User: The target is small archaeal modifier protein 3, with this sequence: MIVVRFFASFRDIVGRKEMDVEYRYGMTVGELLHDLCSASEPLNKACFEDGKLRDYVKLLVNGHNIEFLDGLETVLKDGDVVAVFPPVAGG

The starting design is a 69-residue minibinder: SLEAQRRMVAAARELIEWMEEQYGTPLKGAFERWLRENDPADPDFERKFFDLVNRADLAHLERKRREAQ

Predicted starting complex, target first:
Amino acid sequence: MIVVRFFASFRDIVGRKEMDVEYRYGMTVGELLHDLCSASEPLNKACFEDGKLRDYVKLLVNGHNIEFLDGLETVLKDGDVVAVFPPVAGG
Amino acid sequence: SLEAQRRMVAAARELIEWMEEQYGTPLKGAFERWLRENDPADPDFERKFFDLVNRADLAHLERKRREAQ
Repeated sequence: MIVVRFFASFRDIVGRKEMDVEYRYGMTVGELLHDLCSASEPLNKACFEDGKLRDYVKLLVNGHNIEFLDGLETVLKDGDVVAVFPPVAGG
Repeated sequence: SLEAQRRMVAAARELIEWMEEQYGTPLKGAFERWLRENDPADPDFERKFFDLVNRADLAHLERKRREAQ
């Protein structure tokens, strides 16, 4: 299983602090995010604009910003914890 | 709004605490010191917070590299 941890307004949108997602061998961060957003239109609108990830959405794997890994192509392992942090600069 | 600022600070603190749990090393003290010098009313607050986050991330990666040698 992958543990997804939602912060700030994403927690309100999803209605929970964390959720377990079934791990698939070779699964990437981008694929995980796509699956989450397919299950929640409000989350999809919060994360994507015209099919592209919004610039201020932050994703961390086991405490590490994916920008220091392989971005959305970062390959997940069974038991990984992924944090999703929303853009807050617009308020 | 003061409420939006408080929510931003609370979310930032929560992320730092989660990162500390992942790393197994202290981060909260550095965040609280940084917060004394950085105003949540600053329109650049979020950008500056993630600069701090990125510095902590890179510092932890460097420590892991040194320990692996």

Where do they meet?

Reply: The binder's first helix lies across target strands bearing Phe7, Leu60, Val81, Ala83 and Phe85, a hydrophobic patch bordered by Arg5 and Arg11. Its third helix covers the target's His64, Asn65 and Phe68, and both helices reach the target loop carrying Val88. Every gain, loss or neutral effect described here, like every structure, is computed rather than measured.

User: What does threonine in place of the binder's Tyr23 do?

Reply: The predicted effect is neutral, so the start remains the working design. Tyr23, in the first helix, rests against target Gly63 and His64 and hydrogen-bonds to the Gly63 backbone. Threonine keeps the packing without the bond, suggesting that the bond is dispensable.

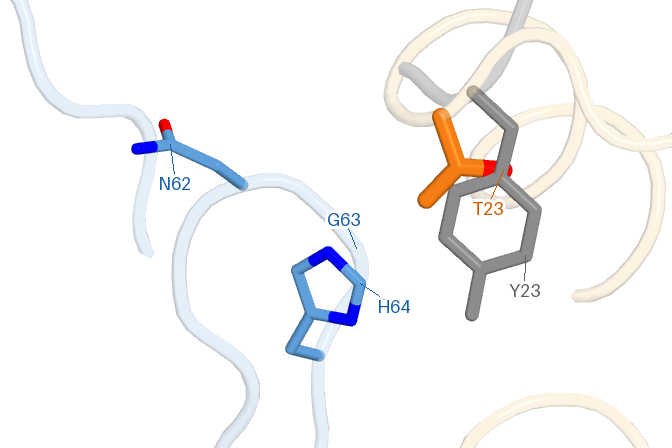
Threonine in place of Tyr23 beside target Asn62, Gly63 and His64, with the old side chain gray, the new one orange and target residues blue. Each close-up shows one of several predicted models, with close polar atoms joined by dashes; only those that persist from model to model count as bonds in the text.

User: How about tyrosine in place of Phe50, leucine in place of Asp57 and asparagine in place of Lys64?

Reply: This mutant is predicted to weaken binding greatly. In the original third helix, Phe50 meets target Lys58 and Phe85, Asp57 hydrogen-bonds to target His64 and the Asn65 backbone, and Lys64 only grazes the target. The mutant has no reliable placement, and no single swap can be blamed.

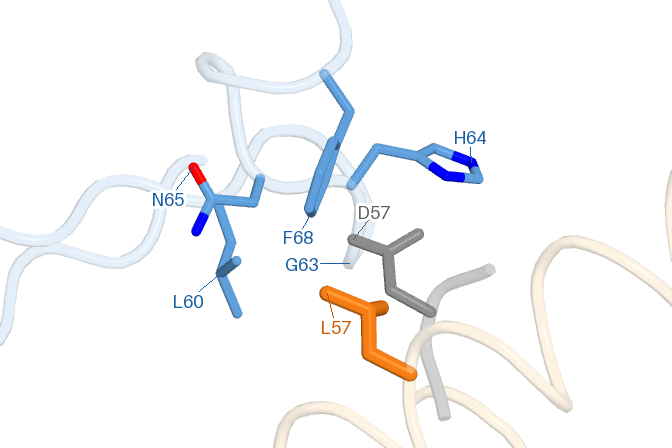
Leucine in place of Asp57, near target His64, Asn65 and Phe68.

User: And tyrosine in place of Gln22, tryptophan in place of Asn54 and tyrosine in place of Leu61?

Reply: The predicted effect is strongly negative. Gln22 ordinarily lies against the target's Asn62 and Gly63, Asn54 hydrogen-bonds to its Asn65, and Leu61 touches its His64. The aromatic replacements may crowd this loop, but how the mutant sits is uncertain.

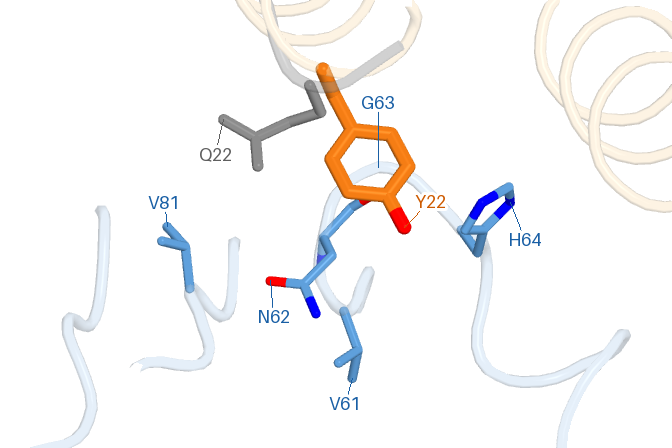
Tyrosine in place of Gln22, overlaid on the working design's pose near target Asn62, Gly63 and His64.

User: What about leucine in place of Ala11, glutamine in place of Glu14 and tryptophan in place of Leu15?

Reply: The modelled interface deteriorates sharply. In the working design's first helix, Ala11 and Leu15 touch target Phe85, while Glu14 forms salt bridges with target Arg5 and Arg11. Added bulk or lost charge could be responsible, though there is no dependable bound structure to inspect.

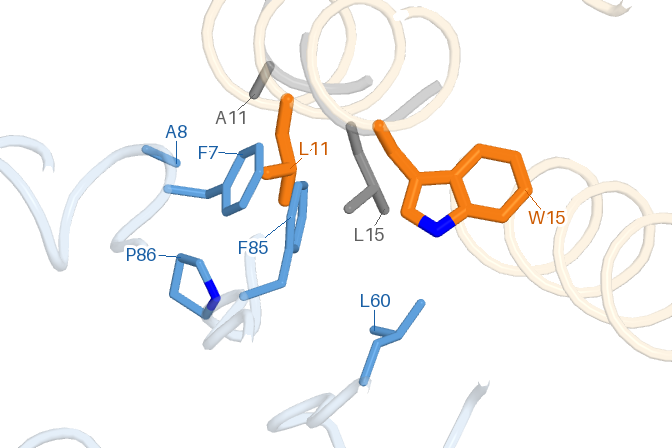
Tryptophan in place of Leu15 and leucine in place of Ala11, overlaid on the working design's pose near target Phe7 and Phe85.

User: What happens with lysine in place of Glu14 alone?

Reply: It is predicted to diminish binding severely, leaving no clear way for the proteins to fit together. The swap puts a positive charge where glutamate pairs with the target's arginines, so repulsion is a likely cause.

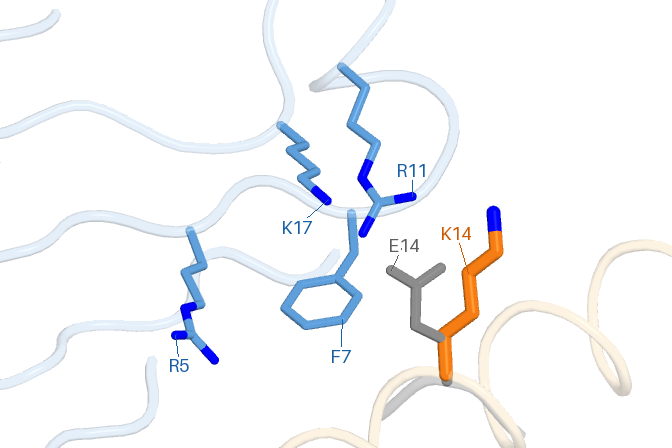
Lysine in place of Glu14, with target Arg5, Phe7, Arg11 and Lys17.

User: And leucine in place of Ala12, aspartate in place of Glu14 and leucine in place of Phe50?

Reply: Predicted binding is essentially unchanged, and the swaps are not kept. Aspartate preserves the salt bridges to target Arg5 and Arg11, suggesting that charge matters more than length there. Leu12 reaches target Phe85 and Val88, where alanine only brushes Phe85, but Leu50 loses the ring's contacts with target Lys58 and Phe85. Gains and losses may cancel.

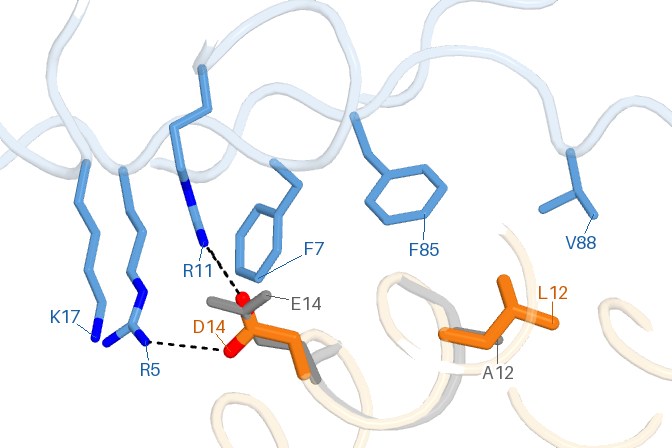
Aspartate in place of Glu14 and leucine in place of Ala12, with target Arg5, Arg11, Phe85 and Val88.

User: How does phenylalanine in place of Leu15 fare?

Reply: The modelled interface holds level, so leucine stays. The ring retains contact with target Phe7 and Phe85 and adds Leu60, but the binder's Trp18 loses touch with target Leu60 and Gly63. The neighbouring rings may compete for space.

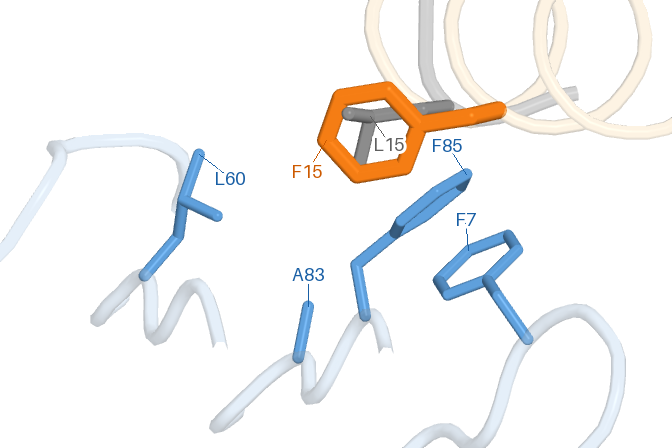
Phenylalanine in place of Leu15, among target Phe7, Leu60, Ala83 and Phe85.

User: What about tryptophan in place of Phe50?

Reply: This swap is predicted to strengthen binding, and it enters the working design. Tryptophan meets the same target residues, Lys58 and Phe85, while the binder's Asn54 loses its hydrogen bond to target Asn65. The broader ring may cover the strands more fully, although the contacts alone do not explain the gain.

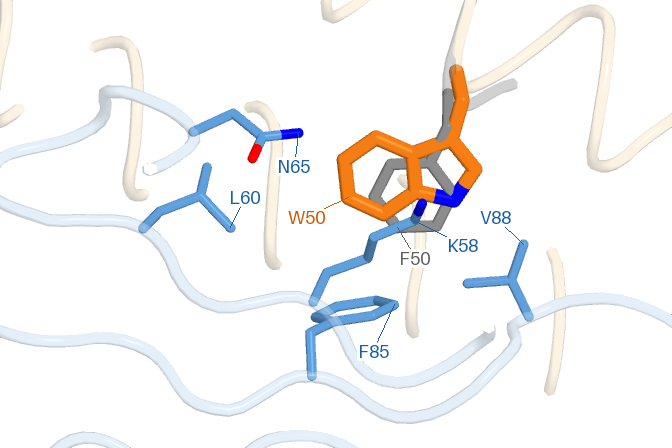
Tryptophan in place of Phe50, near target Lys58, Leu60 and Phe85.

User: And phenylalanine in place of Trp18?

Reply: The predicted effect is neutral, and Trp18 remains. Either ring reaches from the first helix to target Arg5, Phe7, Leu60, Gly63, Val81 and Ala83, so a smaller aromatic seems sufficient. Nearby contacts shift, with binder Glu21 taking over the salt bridge to target Arg5 from Glu14.

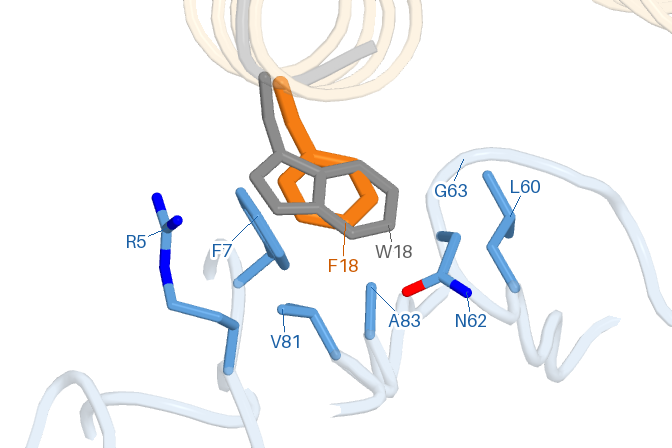
Phenylalanine in place of Trp18, with target Arg5, Phe7, Leu60, Val81 and Ala83.

User: What comes of tryptophan in place of Glu21, alanine in place of Leu58 and valine in place of Leu61?

Reply: The modelled interface deteriorates badly. Glu21 only skims target Arg5, and tryptophan finds no lasting partner. Ala58 gives up leucine's contact with target Phe68, Val61 scarcely reaches target His64, and binder Tyr23 and His60 also lose that histidine. Uncovering this patch plausibly hurts, but the swaps' effects cannot be separated.

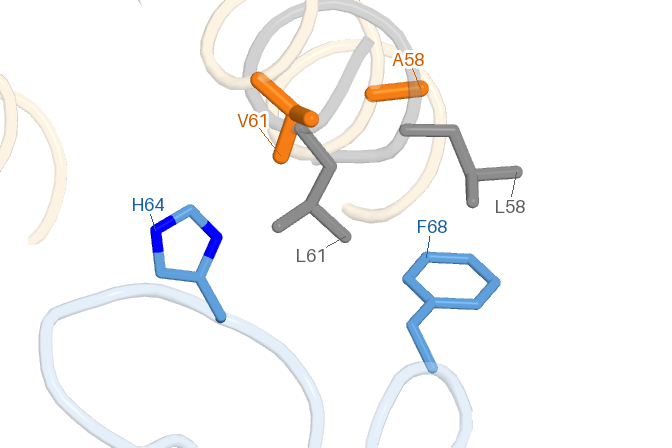
Valine in place of Leu61 and alanine in place of Leu58, beside target His64 and Phe68.

User: What does threonine in place of Met8 do?

Reply: It is predicted to boost binding, and it joins Trp50 in the working design. Methionine, early in the first helix, simply leans on target Val88. Threonine keeps that contact and hydrogen-bonds to the Val88 backbone, which probably helps anchor the loop. The bond between binder Asn54 and target Asn65 also returns.

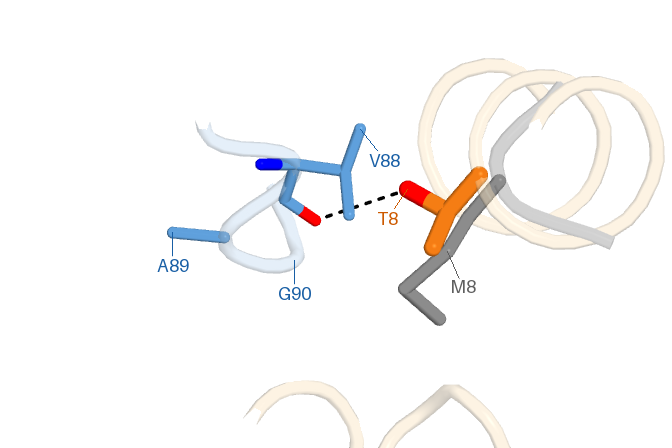
Threonine in place of Met8, near target Val88, Ala89 and Gly90.

User: How about leucine in place of Tyr23?

Reply: The predicted effect is positive, and Leu23 is carried forward. It loses tyrosine's hydrogen bond to the target's Gly63 backbone but still lies against Gly63 and His64. A medium-sized nonpolar side chain may fit this loop more comfortably than the long ring.

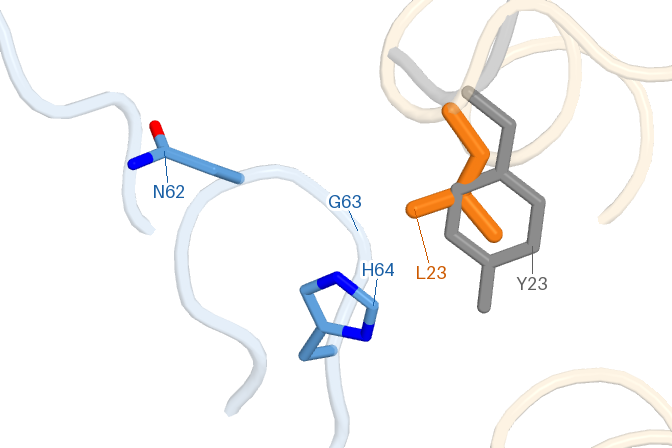
Leucine in place of Tyr23, beside target Asn62, Gly63 and His64.

User: And leucine in place of Ala56, leucine in place of Asp57 and glutamate in place of Leu58?

Reply: The modelled interface improves, making this mutant the working design. Leu57 trades aspartate's hydrogen bonds for packing against target His64, Asn65 and Phe68. Glu58 still touches target Phe68, position 56 has no lasting target contact either way, and binder Leu61 leaves target His64. The credit belongs to the set. Leu57 also appears in the earlier mutant with Tyr50 and Asn64, so that setback does not rule out leucine here.

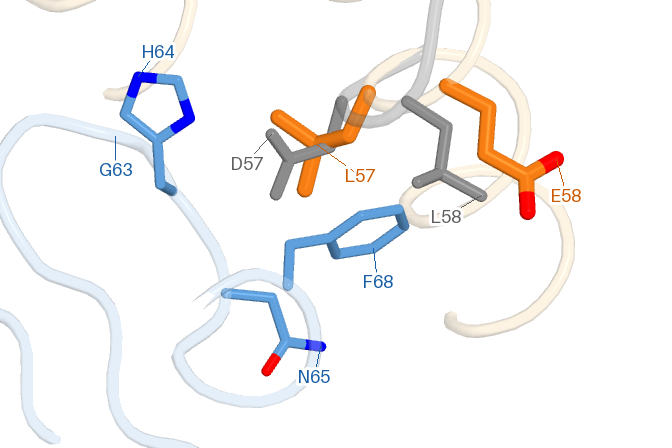
Leucine in place of Asp57 and glutamate in place of Leu58, with target His64, Asn65 and Phe68.

User: What about histidine in place of Leu57?

Reply: That is predicted to weaken binding, so leucine stays. Histidine hydrogen-bonds to target His64 and still touches Phe68, but loses the packing against Asn65. As with aspartate, a polar bond here appears to offer less than a close nonpolar fit.

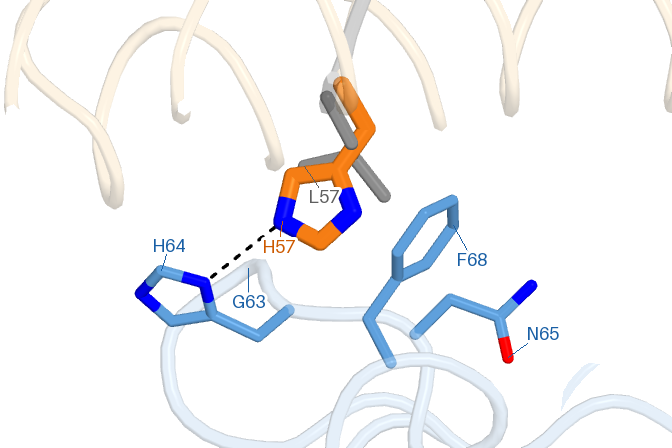
Histidine in place of Leu57, near target His64, Asn65 and Phe68.

User: How does phenylalanine in place of Leu15 fare in this working design?

Reply: Here the predicted effect is strongly negative. The ring again adds target Leu60 to its contacts with Phe7 and Phe85, but now binder Met19 loses Leu60, while Leu57 and Leu61 lose target Asn65 and Phe68 respectively. Since the same swap is neutral in the starting design, the revised interface may have less room for extra bulk.

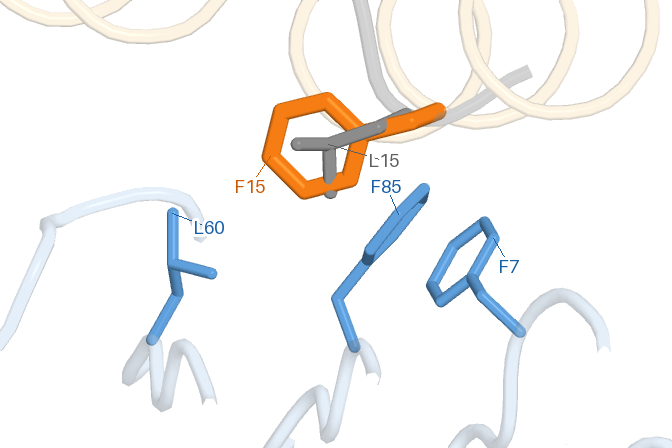
Phenylalanine in place of Leu15, with target Phe7, Leu60 and Phe85.

User: And valine in place of Leu23?

Reply: Valine is predicted to diminish binding. It still touches target Gly63 and His64, but binder Leu57 loses target His64 and Asn65. Leucine's longer reach may help seat this loop against the third helix.

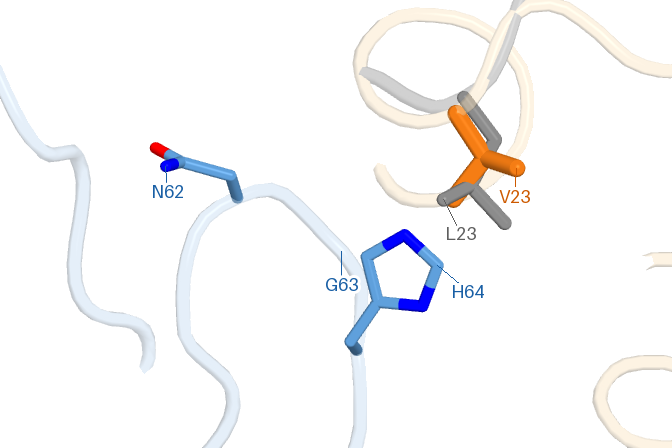
Valine in place of Leu23, beside target Asn62, Gly63 and His64.

User: What about glutamine in place of Leu23, leucine in place of Glu58 and methionine in place of Leu61?

Reply: The modelled interface deteriorates greatly. Gln23 regains the hydrogen bond to the target's Gly63 backbone and Leu58 keeps contact with target Phe68, but Met61 loses that ring. Binder Asn54 and Leu57 also lose their hold on target Asn65. These losses may outweigh the restored bond, though no one swap is isolated.

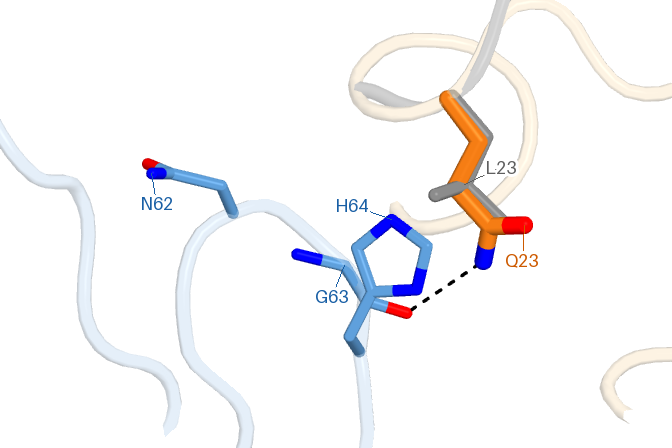
Glutamine in place of Leu23, near target Asn62, Gly63 and His64.

User: What does tyrosine in place of Leu23 do?

Reply: It is predicted to weaken binding drastically. Where leucine nestles against target Gly63 and His64, the tyrosine mutant yields no trustworthy arrangement. Earlier designs accommodate Tyr23, so the swaps at binder positions 56 to 58 may have made its ring harder to fit.

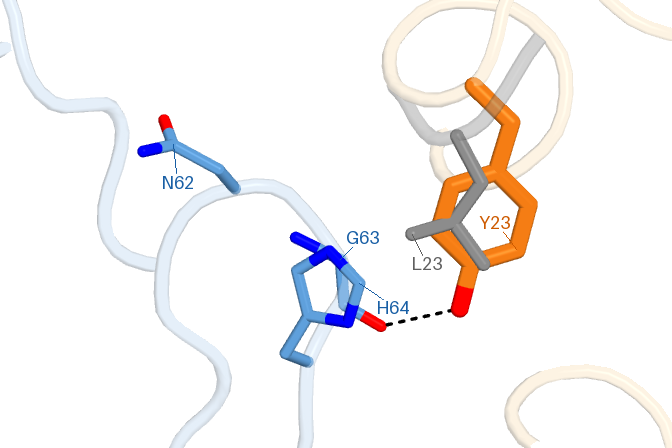
Tyrosine in place of Leu23, with target Asn62, Gly63 and His64.

User: Which design comes out best overall?

Reply: The working design carrying Thr8, Leu23, Trp50, Leu56, Leu57 and Glu58 does. Its interface is modelled with confidence, and together its swaps are predicted to strengthen binding greatly over the start.

Its sequence is: SLEAQRRTVAAARELIEWMEEQLGTPLKGAFERWLRENDPADPDFERKFWDLVNRLLEAHLERKRREAQ

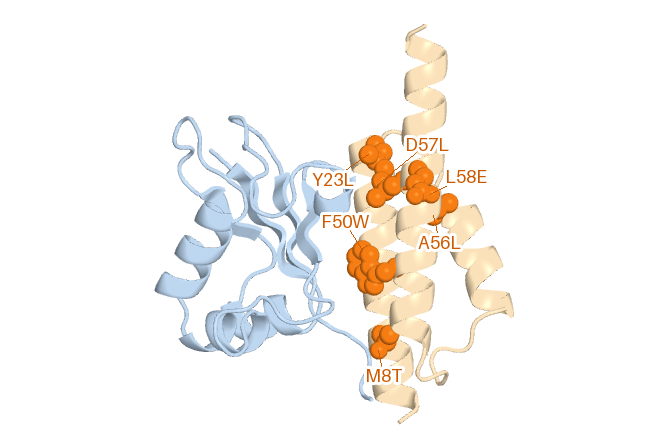
The whole final complex, with the target pale blue, the binder pale orange and side chains that differ from the start as orange spheres.

User: What does this target want from a binder?

Reply: The predictions favor hydrophobic cover for the target's strands, supplied by binder Ala11, Leu15 and Met19, an aromatic ring at 18, and tryptophan at 50, which in the final model touches target Tyr56, Lys58, Leu60 and Phe85. At the edges, they favor an acidic residue at 14 facing the target's arginines, and threonine at 8, which joins binder Glu46 in hydrogen-bonding to the target's Val88 backbone.

Along the target's stretch from Gly63 to Phe68, they favor leucines at binder positions 23 and 57, supported by Asn54's hydrogen bond and by side chains at 58 and 61 long enough to reach Phe68. They argue against a positive charge at 14, against giving up leucine at 23 or 57 for a hydrogen bond, and, once the other swaps are in place, against aromatic bulk at 15 or 23.